# Nanobody variants against bacterial DNA topoisomerase IV

The surface this nanobody covers on bacterial DNA topoisomerase IV is a stretch of β-strands and their neighboring loops. The strands present aliphatic side chains among small polar ones, while the loops offer charged groups and exposed backbone. All structures here are models, and every effect on binding is a prediction drawn from them rather than a measurement.

Target sequence, possibly a single domain: MKSIALFFTLFLILSCNQPERNCTDFKTGNFKFNYLVDGKEHVGHITRTDDLQIETYGTRVDSSEVRWVNDCEVIFRTINPKSMAERKDIHIKIITTTADSYTFEYSYVGEVAKQKGEAFKVD

Starting nanobody: EVQLVESGGGLVQPGRSLTLSCAASGFTISGRTMGWYRQAPGKQRELVAAIVKDVTYYADSVKGRFTISRDNAKNSIYLQMNSLRPEDTALYYCALLGPSPGFTDTDEYNYWGQGTQVTVSS

Modelled complex:
């Protein structure tokens, strides 16, 4: 009796410990993210639709075309870039999700350096 | 020559509404990111709202009260300001966000209008 229950419980624990990744829940909506300026934390905002995104941080507004390449990876292309750096596309890979947040890696397409971030649903 | 001309500001009582307008010339606003900023005396200029195509952003302090919109045929954007408060008192600027239509690699991202004054006073 007890041995069967322990074996069954171990199986359930292992299943519950696997991270759930529901990337499609974050394809559109409103999000916030934290970023640092000189060691001080600030909050940025994202409004994303099927094909466009507005991102704000401080007084700056970046607008991008949005192209999902699979459920968990998206390419952002800056609308009306002002510099050669802004002409580079940004690749985002969602790593983990919860009901109201996701973690991600981002890089410029064609570059190996990656940075990490976290965003949270708002509204 | 690129110009942004704001209008519609004024003196109003708290709780009332105003509609700001921004007429653009020298470029077509279609496909461009446009916004409204405001600057109160002694404070830094702050973003109020932004729009590209049909996607909008609002600062937390104005969400639910202000609405940005665009009319491509009139080459204009608008800011509907409802439930105005004394804290909304500021000089309001229309802005072209991102690179100047003339393309420059300077520090200045935005091209600004002259501003229109909104004063909310009891």
């Amino acid at each position: 009796m007890k041995s069967i229950a322990l074996f069954f419980t171990l199986f359930l624990i292992l299943s519950c410990n696997q991270p759930e990744r529901n990337c499609t829940d974050f394809k559109t909506g409103n999000f916030k993210f934290n970023y640092l300026v000189d060691g001080k934390e600030h909050v940025g905002h994202i409004t994303r639709t099927d094909d466009l995104q507005i991102e704000t941080y401080g007084t700056r507004v970046d607008s991008s075309e949005v192209r999902w390449v699979n459920d968990c990876e998206v390419i952002f292309r800056t609308i009306n870039p002002k510099s050669m750096a802004e002409r580079k596309d940004i690749h985002i890979k969602i790593i983990t999700t919860t009901a109201d947040s996701y973690t991600f890696e981002y890089s410029y397409v064609g570059e190996v350096a990656k940075q990490k971030g976290e965003a949270f649903k708002v509204d | 020559e690129v110009q942004l001309v704001e209008s519609g500001g004024g003196l109003v009582q708290p709780g009332r509404s105003l509609t700001l307008s921004c007429a653009a010339s020298g470029f077509t606003i279609s496909g461009r990111t446009m916004g409204w900023y405001r600057q109160a005396p002694g404070k830094q200029r702050e973003l109020v709202a932004a729009i590209v195509k049909d996607v909008t952003y609002y600062a937390d302090s104005v969400k639910g009260r202000f609405t940005i919109s665009r009319d491509n045929a009139k080459n204009s954007i608008y800011l509907q300001m409802n439930s105005l408060r004394p804290e909304d008192t500021a000089l309001y600027y229309c802005a072209l966000l991102g690179p100047s239509p003339g393309f420059t690699d300077t520090d200045e991202y935005n091209y600004w209008g002259q501003g229109t004054q909104v004063t909310v006073s009891s």

Numbering runs sequentially along each chain and follows no antibody scheme. In the starting model, the binder's Leu47, Ala50 and Leu97 gather around target Val61, and its CDR2 loop covers target Leu52 and Ile54. Binder Thr33 and Tyr37 form hydrogen bonds with target Ser63 and Thr59, respectively, while CDR3 reaches the loop bearing target Lys82. Each variant is built on the working design, the best so far, and compared with it.

## Variant 1

Changing valine 52 to isoleucine and lysine 53 to arginine makes predicted binding much weaker. In the working design, binder Val52 rests against target Ile54 and Ser63, and binder Lys53 against target Leu52. Both replacements are conservative but add bulk, which may crowd CDR2 against the strands. The variant has no reliably modeled position, however, and neither replacement can be singled out. Both are discarded.

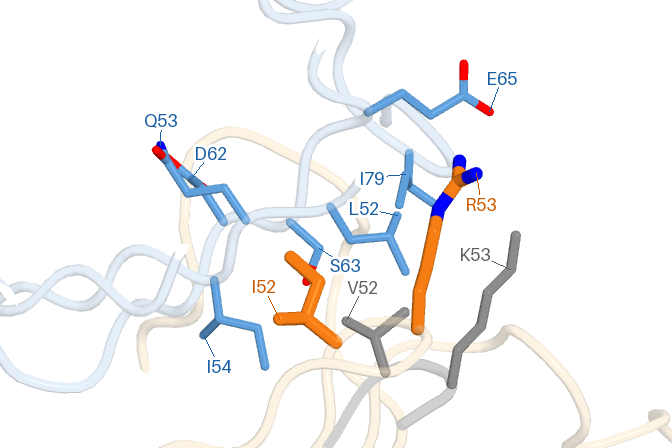
Valine 52 to isoleucine and lysine 53 to arginine, overlaid on the earlier pose, with old side chains gray, new ones orange, and target residues including Leu52, Ile54 and Ser63 blue. Dashes in these pictures mark polar contacts in a single prediction; some don't hold up in repeat predictions, and the text doesn't count them.

## Variant 2

With alanine 50 changed to methionine and aspartate 105 to arginine, the nanobody is expected to be a far weaker binder. Binder Ala50 sets its methyl group against target Val61, whereas binder Asp105 has no consistent partner. Methionine may be too long for the space beside Val61, but the variant cannot be placed with confidence, and the charge reversal could also contribute. The starting design stays.

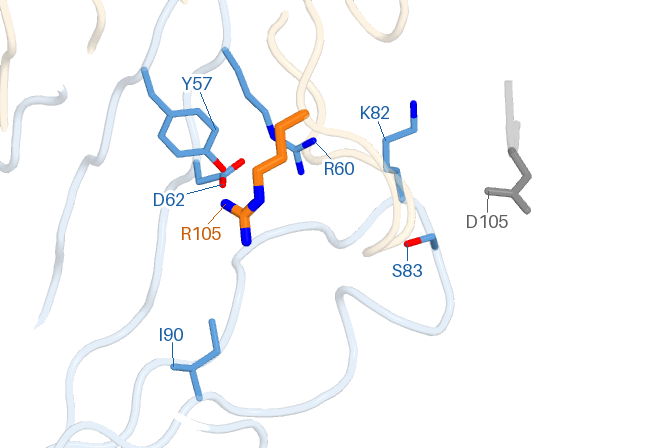
Aspartate 105 to arginine, overlaid on the earlier pose, with target Tyr57, Arg60 and Asp62.

## Variant 3

Predicted binding is stronger after changing leucine 97 to isoleucine. Either side chain touches target Val61, but new contacts appear farther along CDR3: binder Ser100 meets target Arg60, and binder Asp105 lies against target Gly58 and hydrogen-bonds to the backbone of target Thr59. Isoleucine branches closer to the main chain, so it may steady the loop while preserving the hydrophobic contact. Ile97 enters the working design.

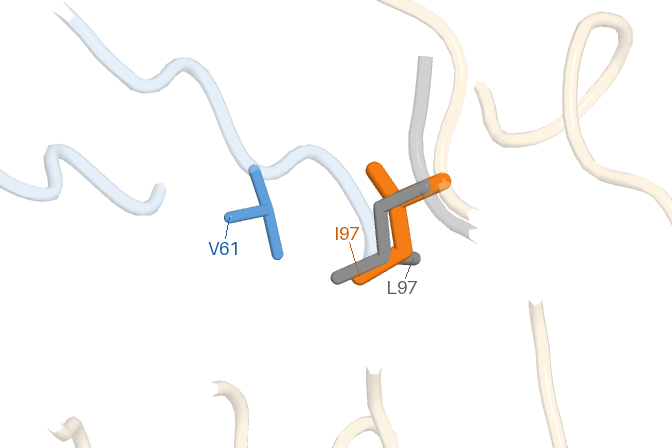
Leucine 97 to isoleucine beside target Val61.

## Variant 4

Changing phenylalanine 103 to leucine leaves predicted binding about the same. Binder Phe103 only grazes a largely hydrophobic target patch that includes Ile90, Tyr106 and Tyr108. Leucine contacts target Tyr35 and Tyr106, and its backbone hydrogen-bonds to target Arg60. These closer contacts bring no evident advantage, and phenylalanine is retained.

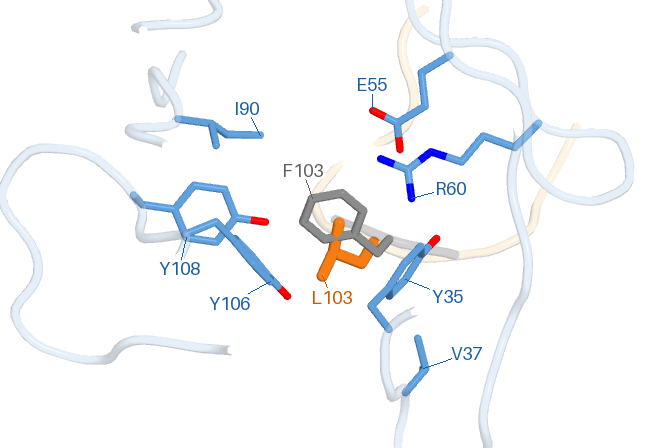
Phenylalanine 103 to leucine among target Tyr35, Arg60, Tyr106 and Tyr108.

## Variant 5

A variant combining glycine 31 to phenylalanine with phenylalanine 103 to leucine underperforms in silico. Binder Gly31 skims target Ile79 and Asn80, and its replacement gains a backbone hydrogen bond to Asn80. Binder Leu103 touches target Tyr35. Since Leu103 alone is neutral, the cost probably comes from Phe31 or from the pairing. The contacts do not explain it, although CDR1 may need the flexibility of glycine. Neither replacement is kept.

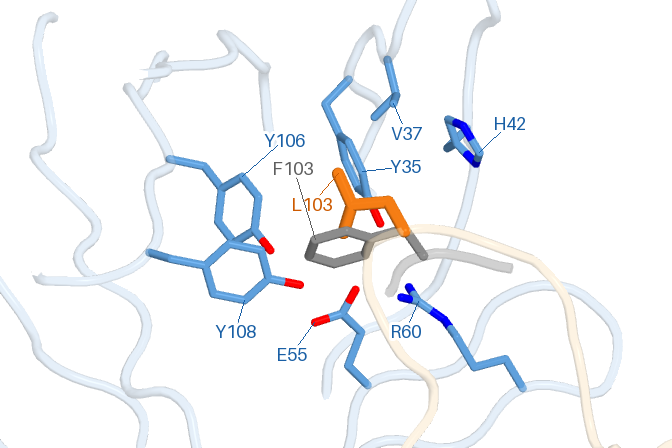
Phenylalanine 103 to leucine with target Tyr35, Val37, His42 and Tyr106.

## Variant 6

When phenylalanine 103 goes to methionine and aspartate 107 to arginine, predicted binding is weaker. Methionine exchanges the glancing contacts of the ring for packing against target Tyr35 and Tyr57. Arginine gives up the aspartate's contact with target Thr59, and binder Asp105 leaves target Gly58. A positive charge may be unwelcome near target Arg60, though the two replacements are not separated here. The working design is unchanged.

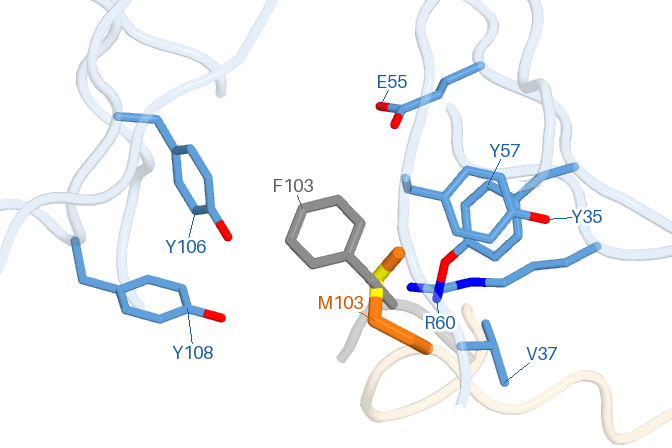
Phenylalanine 103 to methionine near target Tyr35, Tyr57 and Arg60.

## Variant 7

The replacement of aspartate 107 to glutamate performs on a par with the working design in silico. The longer side chain loses its steady contact with target Thr59, and binder Asp105 also lets go of target Gly58 and Thr59. These contacts thus seem dispensable here, hinting that the similar losses in variant 6 do not account for its result. Asp107 stays.

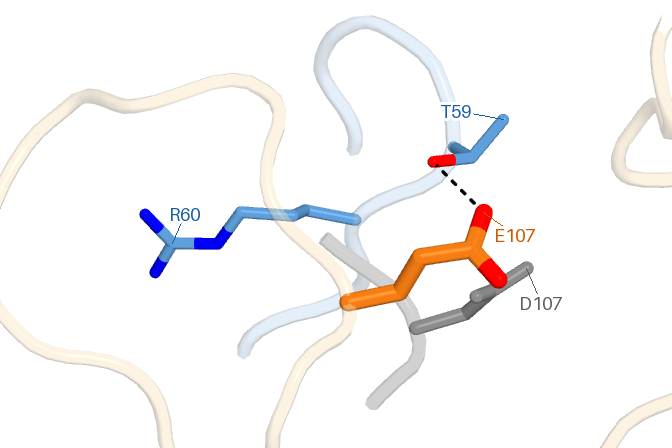
Aspartate 107 to glutamate beside target Thr59 and Arg60.

## Variant 8

Changing phenylalanine 103 to glutamate has little effect on predicted binding. The ring's light contacts disappear, and glutamate finds no regular partner. A carboxylate would be costly to bury in a hydrophobic patch, so it probably faces solvent. The side chain at this position appears to contribute little, and the replacement is not adopted.

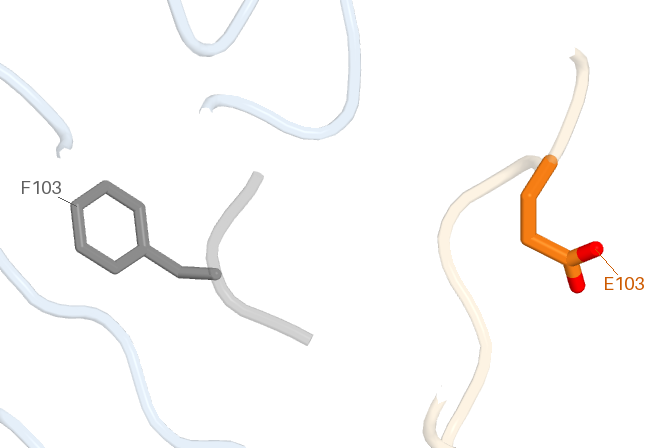
Phenylalanine 103 to glutamate, with the old binder overlaid on the new pose and no target residue near enough to draw.

## Variant 9

Predicted binding is far weaker with valine 52 changed to serine and threonine 104 to aspartate. Binder Ser52 still touches target Ile54 but no longer reaches target Ser63, and the CDR3 contacts gained in variant 3 are lost. Binder residue 104 only brushes target Arg60 in either form. Loss of the hydrophobic cover that valine gives the strands is a plausible cause, although Asp104 could also disturb CDR3. Both are set aside.

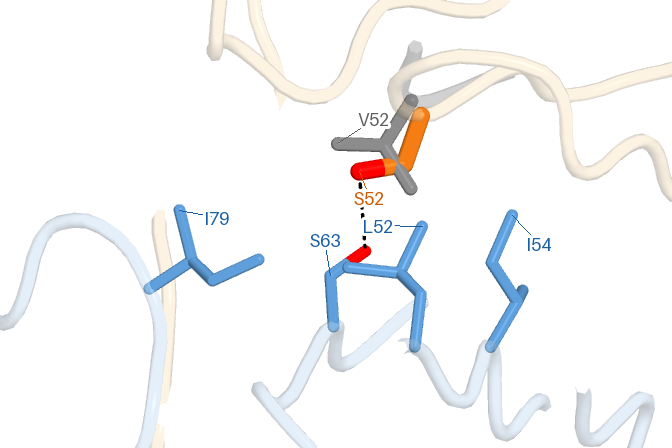
Valine 52 to serine with target Leu52, Ile54, Ser63 and Ile79.

## Variant 10

The variant with glycine 98 changed to tyrosine and tyrosine 109 to asparagine is expected to be a stronger binder. Binder Gly98 scarcely reaches target Val61, whereas Tyr98 lies against target Lys82. Binder Asn109 preserves its predecessor's contact with that lysine and adds a backbone hydrogen bond to it. Binder Asp107 also gains a hydrogen bond to target Thr59.

An aromatic ring suits the long aliphatic stem of lysine, and the smaller residue at 109 may make room for the ring at 98. The two replacements are carried forward together, with their separate contributions unknown.

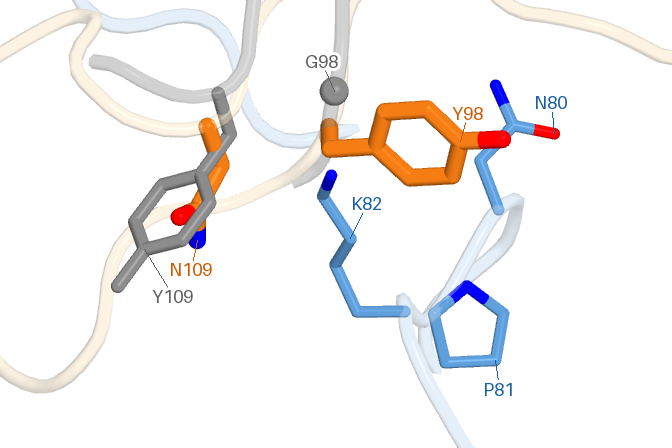
Glycine 98 to tyrosine and tyrosine 109 to asparagine beside target Asn80, Pro81 and Lys82.

## Variant 11

Changing tyrosine 57 to valine and tyrosine 98 to phenylalanine leaves predicted binding essentially level. At binder position 57, contacts with target His45 and Thr56 give way to one with target Ile54. Binder Phe98 meets target Lys82 as tyrosine does, suggesting that the hydroxyl is unnecessary for this contact. The working design keeps both tyrosines.

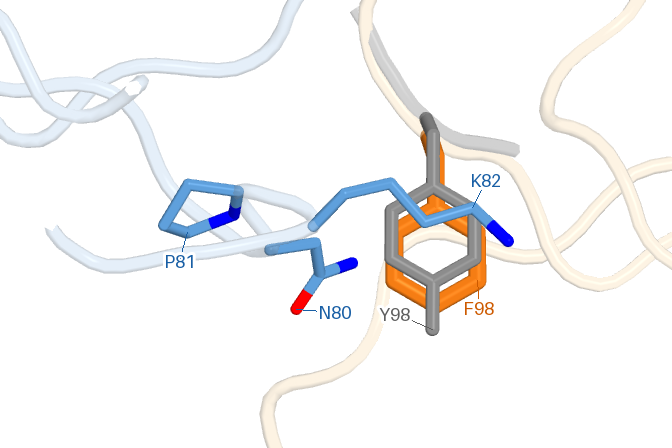
Tyrosine 98 to phenylalanine with target Asn80, Pro81 and Lys82.

## Variant 12

With alanine 50 changed to arginine and tyrosine 57 to asparagine, the nanobody underperforms by a wide margin in silico. It adopts a different pose. Binder Arg50 abandons target Val61, hydrogen-bonds to the backbone of target Arg87 and sits against the like-charged target Lys88. Binder Asn57, away from target His45 and Thr56, only grazes target Ala85. Together with variant 2, this suggests that a long side chain at 50 does not fit the original site, though neither variant isolates it. The pair is rejected.

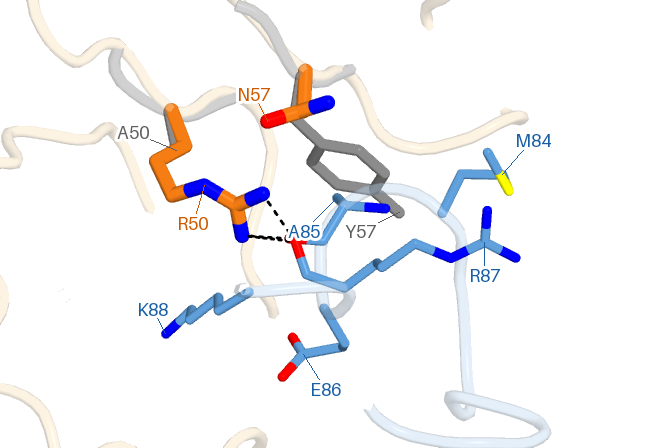
Alanine 50 to arginine and tyrosine 57 to asparagine near target Ala85, Arg87 and Lys88, with the old binder overlaid on the new pose.

## Variant 13

A nanobody with aspartate 105 changed to proline is expected to bind about equally well. In the working design, binder Asp105 now rests on target Tyr57. Proline keeps that contact and adds a main-chain hydrogen bond with target Thr59, to which the backbone of binder Asp107 also bonds. Binder Pro99 meanwhile loses target Thr78, so gains and losses may cancel. The variant is not adopted.

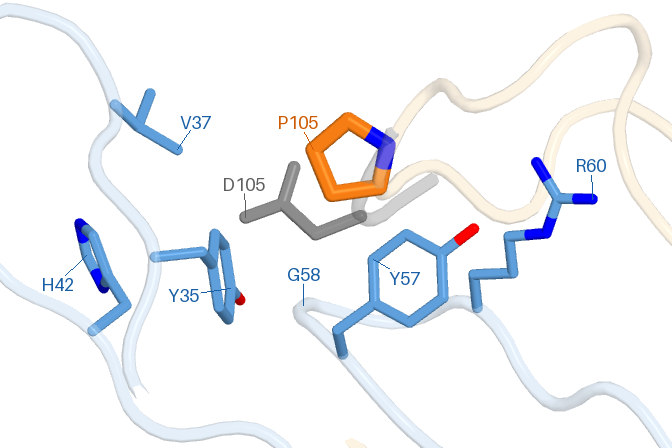
Aspartate 105 to proline near target Tyr57, Gly58 and Arg60.

## Variant 14

Changing threonine 33 to asparagine and proline 99 to histidine gives much weaker predicted binding. Binder Asn33 retains the hydrogen bond to target Ser63, but its packing shifts from that serine to target Asn80. Binder His99 keeps target Thr78, loses Pro81, and hydrogen-bonds to target Asp62 and the Asn80 backbone. In CDR2, binder Val52 gains target Leu52 while binder Val55 loses target Thr47. The new polar bonds may fail to repay the loss of threonine's fit or proline's rigidity. Neither replacement is retained.

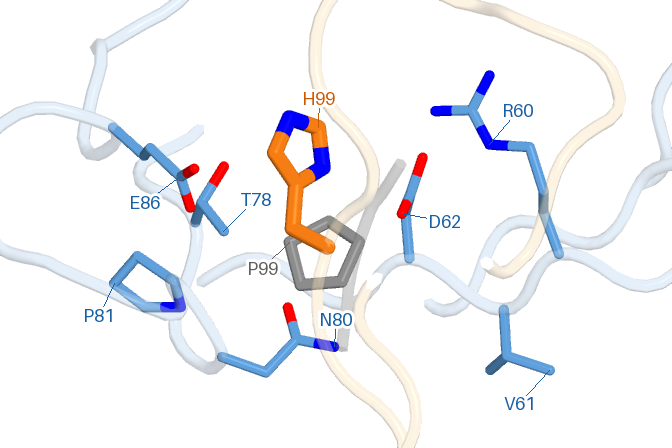
Proline 99 to histidine among target Asp62, Thr78, Asn80 and Pro81.

## Variant 15

The combination of serine 100 to proline and aspartate 105 to proline outperforms the working design in silico. Binder Pro100 keeps serine's packing and backbone hydrogen bond with target Arg60, while binder Pro105 again lies on target Tyr57 and bonds to the Thr59 backbone. Binder Pro99 moves from target Thr78 and Pro81 to Arg60 and Asp62, and binder Asp60 gains a salt bridge with target Lys32.

Because Pro105 alone is neutral, the gain appears to require Pro100, by itself or in partnership. Proline restricts backbone rotation and may hold CDR3 in a shape that suits the target. Both prolines join the working design.

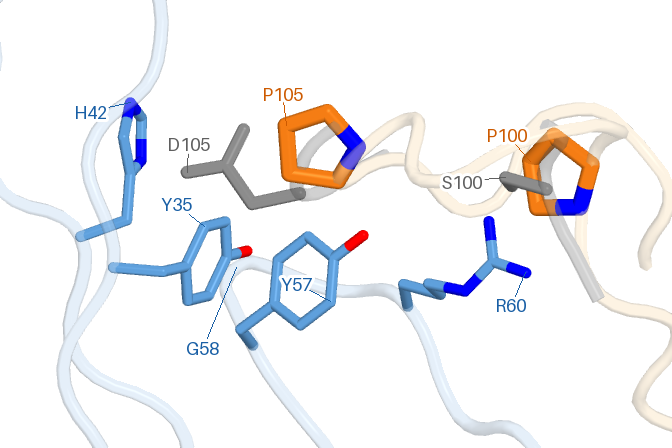
Serine 100 to proline and aspartate 105 to proline with target Tyr57, Gly58 and Arg60.

## Variant 16

Predicted binding is about unchanged when tyrosine 57 goes to tryptophan and threonine 104 to serine. Binder Trp57 keeps target His45 and Thr56, adding contact with target Ile54 and a hydrogen bond to Thr56. Binder Ser104 preserves the backbone bond to target Arg60, and binder Gly31 gains one to target Asn80. However, the salt bridge to target Lys32 disappears, as does the contact of binder Pro99 with target Arg60, perhaps offsetting the additions. The working design stands.

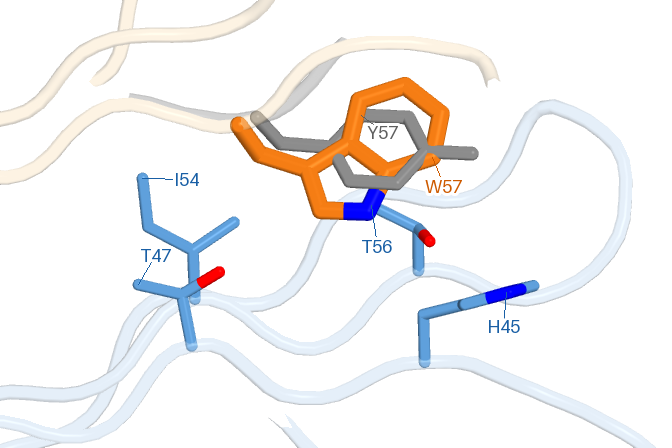
Tyrosine 57 to tryptophan with target His45, Thr47, Ile54 and Thr56.

## What the target asks of a binder

Variant 15 ranks best overall, with predicted binding far stronger than that of the starting nanobody. It carries Ile97, Tyr98, Pro100, Pro105 and Asn109, all in CDR3.

Final sequence: EVQLVESGGGLVQPGRSLTLSCAASGFTISGRTMGWYRQAPGKQRELVAAIVKDVTYYADSVKGRFTISRDNAKNSIYLQMNSLRPEDTALYYCALIYPPPGFTPTDENNYWGQGTQVTVSS

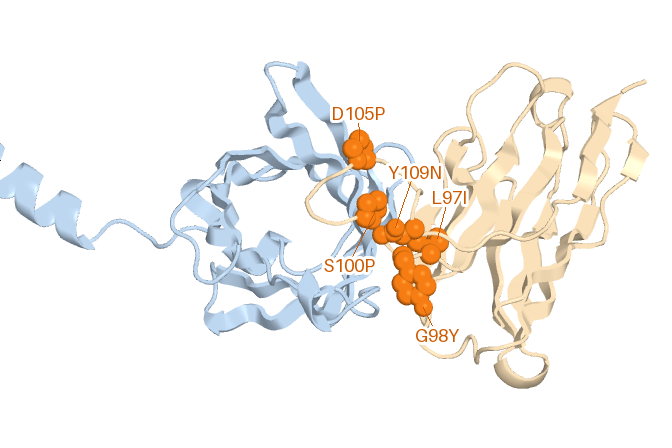
The final complex, with the target pale blue, the binder pale orange, and side chains that differ from the start as orange spheres.

Over the strands, the predictions favor compact, closely fitted binder side chains: Ala50 and Ile97 against target Val61, Val52 against target Ile54, and Thr33 hydrogen-bonded to target Ser63. At target Lys82, they favor an aromatic ring at binder position 98 paired with Asn109. Along target Thr59 and Arg60, they favor a proline-rich CDR3 that makes its hydrogen bonds largely through the backbone.

Binder positions 57 and 103 tolerate quite different side chains, and added contacts there bring no predicted gain. The replacements to avoid, each inferred from paired changes, are long side chains at binder position 50, a larger or polar residue at 52, bulk at 31, positive charge at 107, and the joint loss of Thr33 and Pro99. Overall, the models appear to favor a snug fit on the strands and a well-shaped CDR3 over extra contacts at the rim.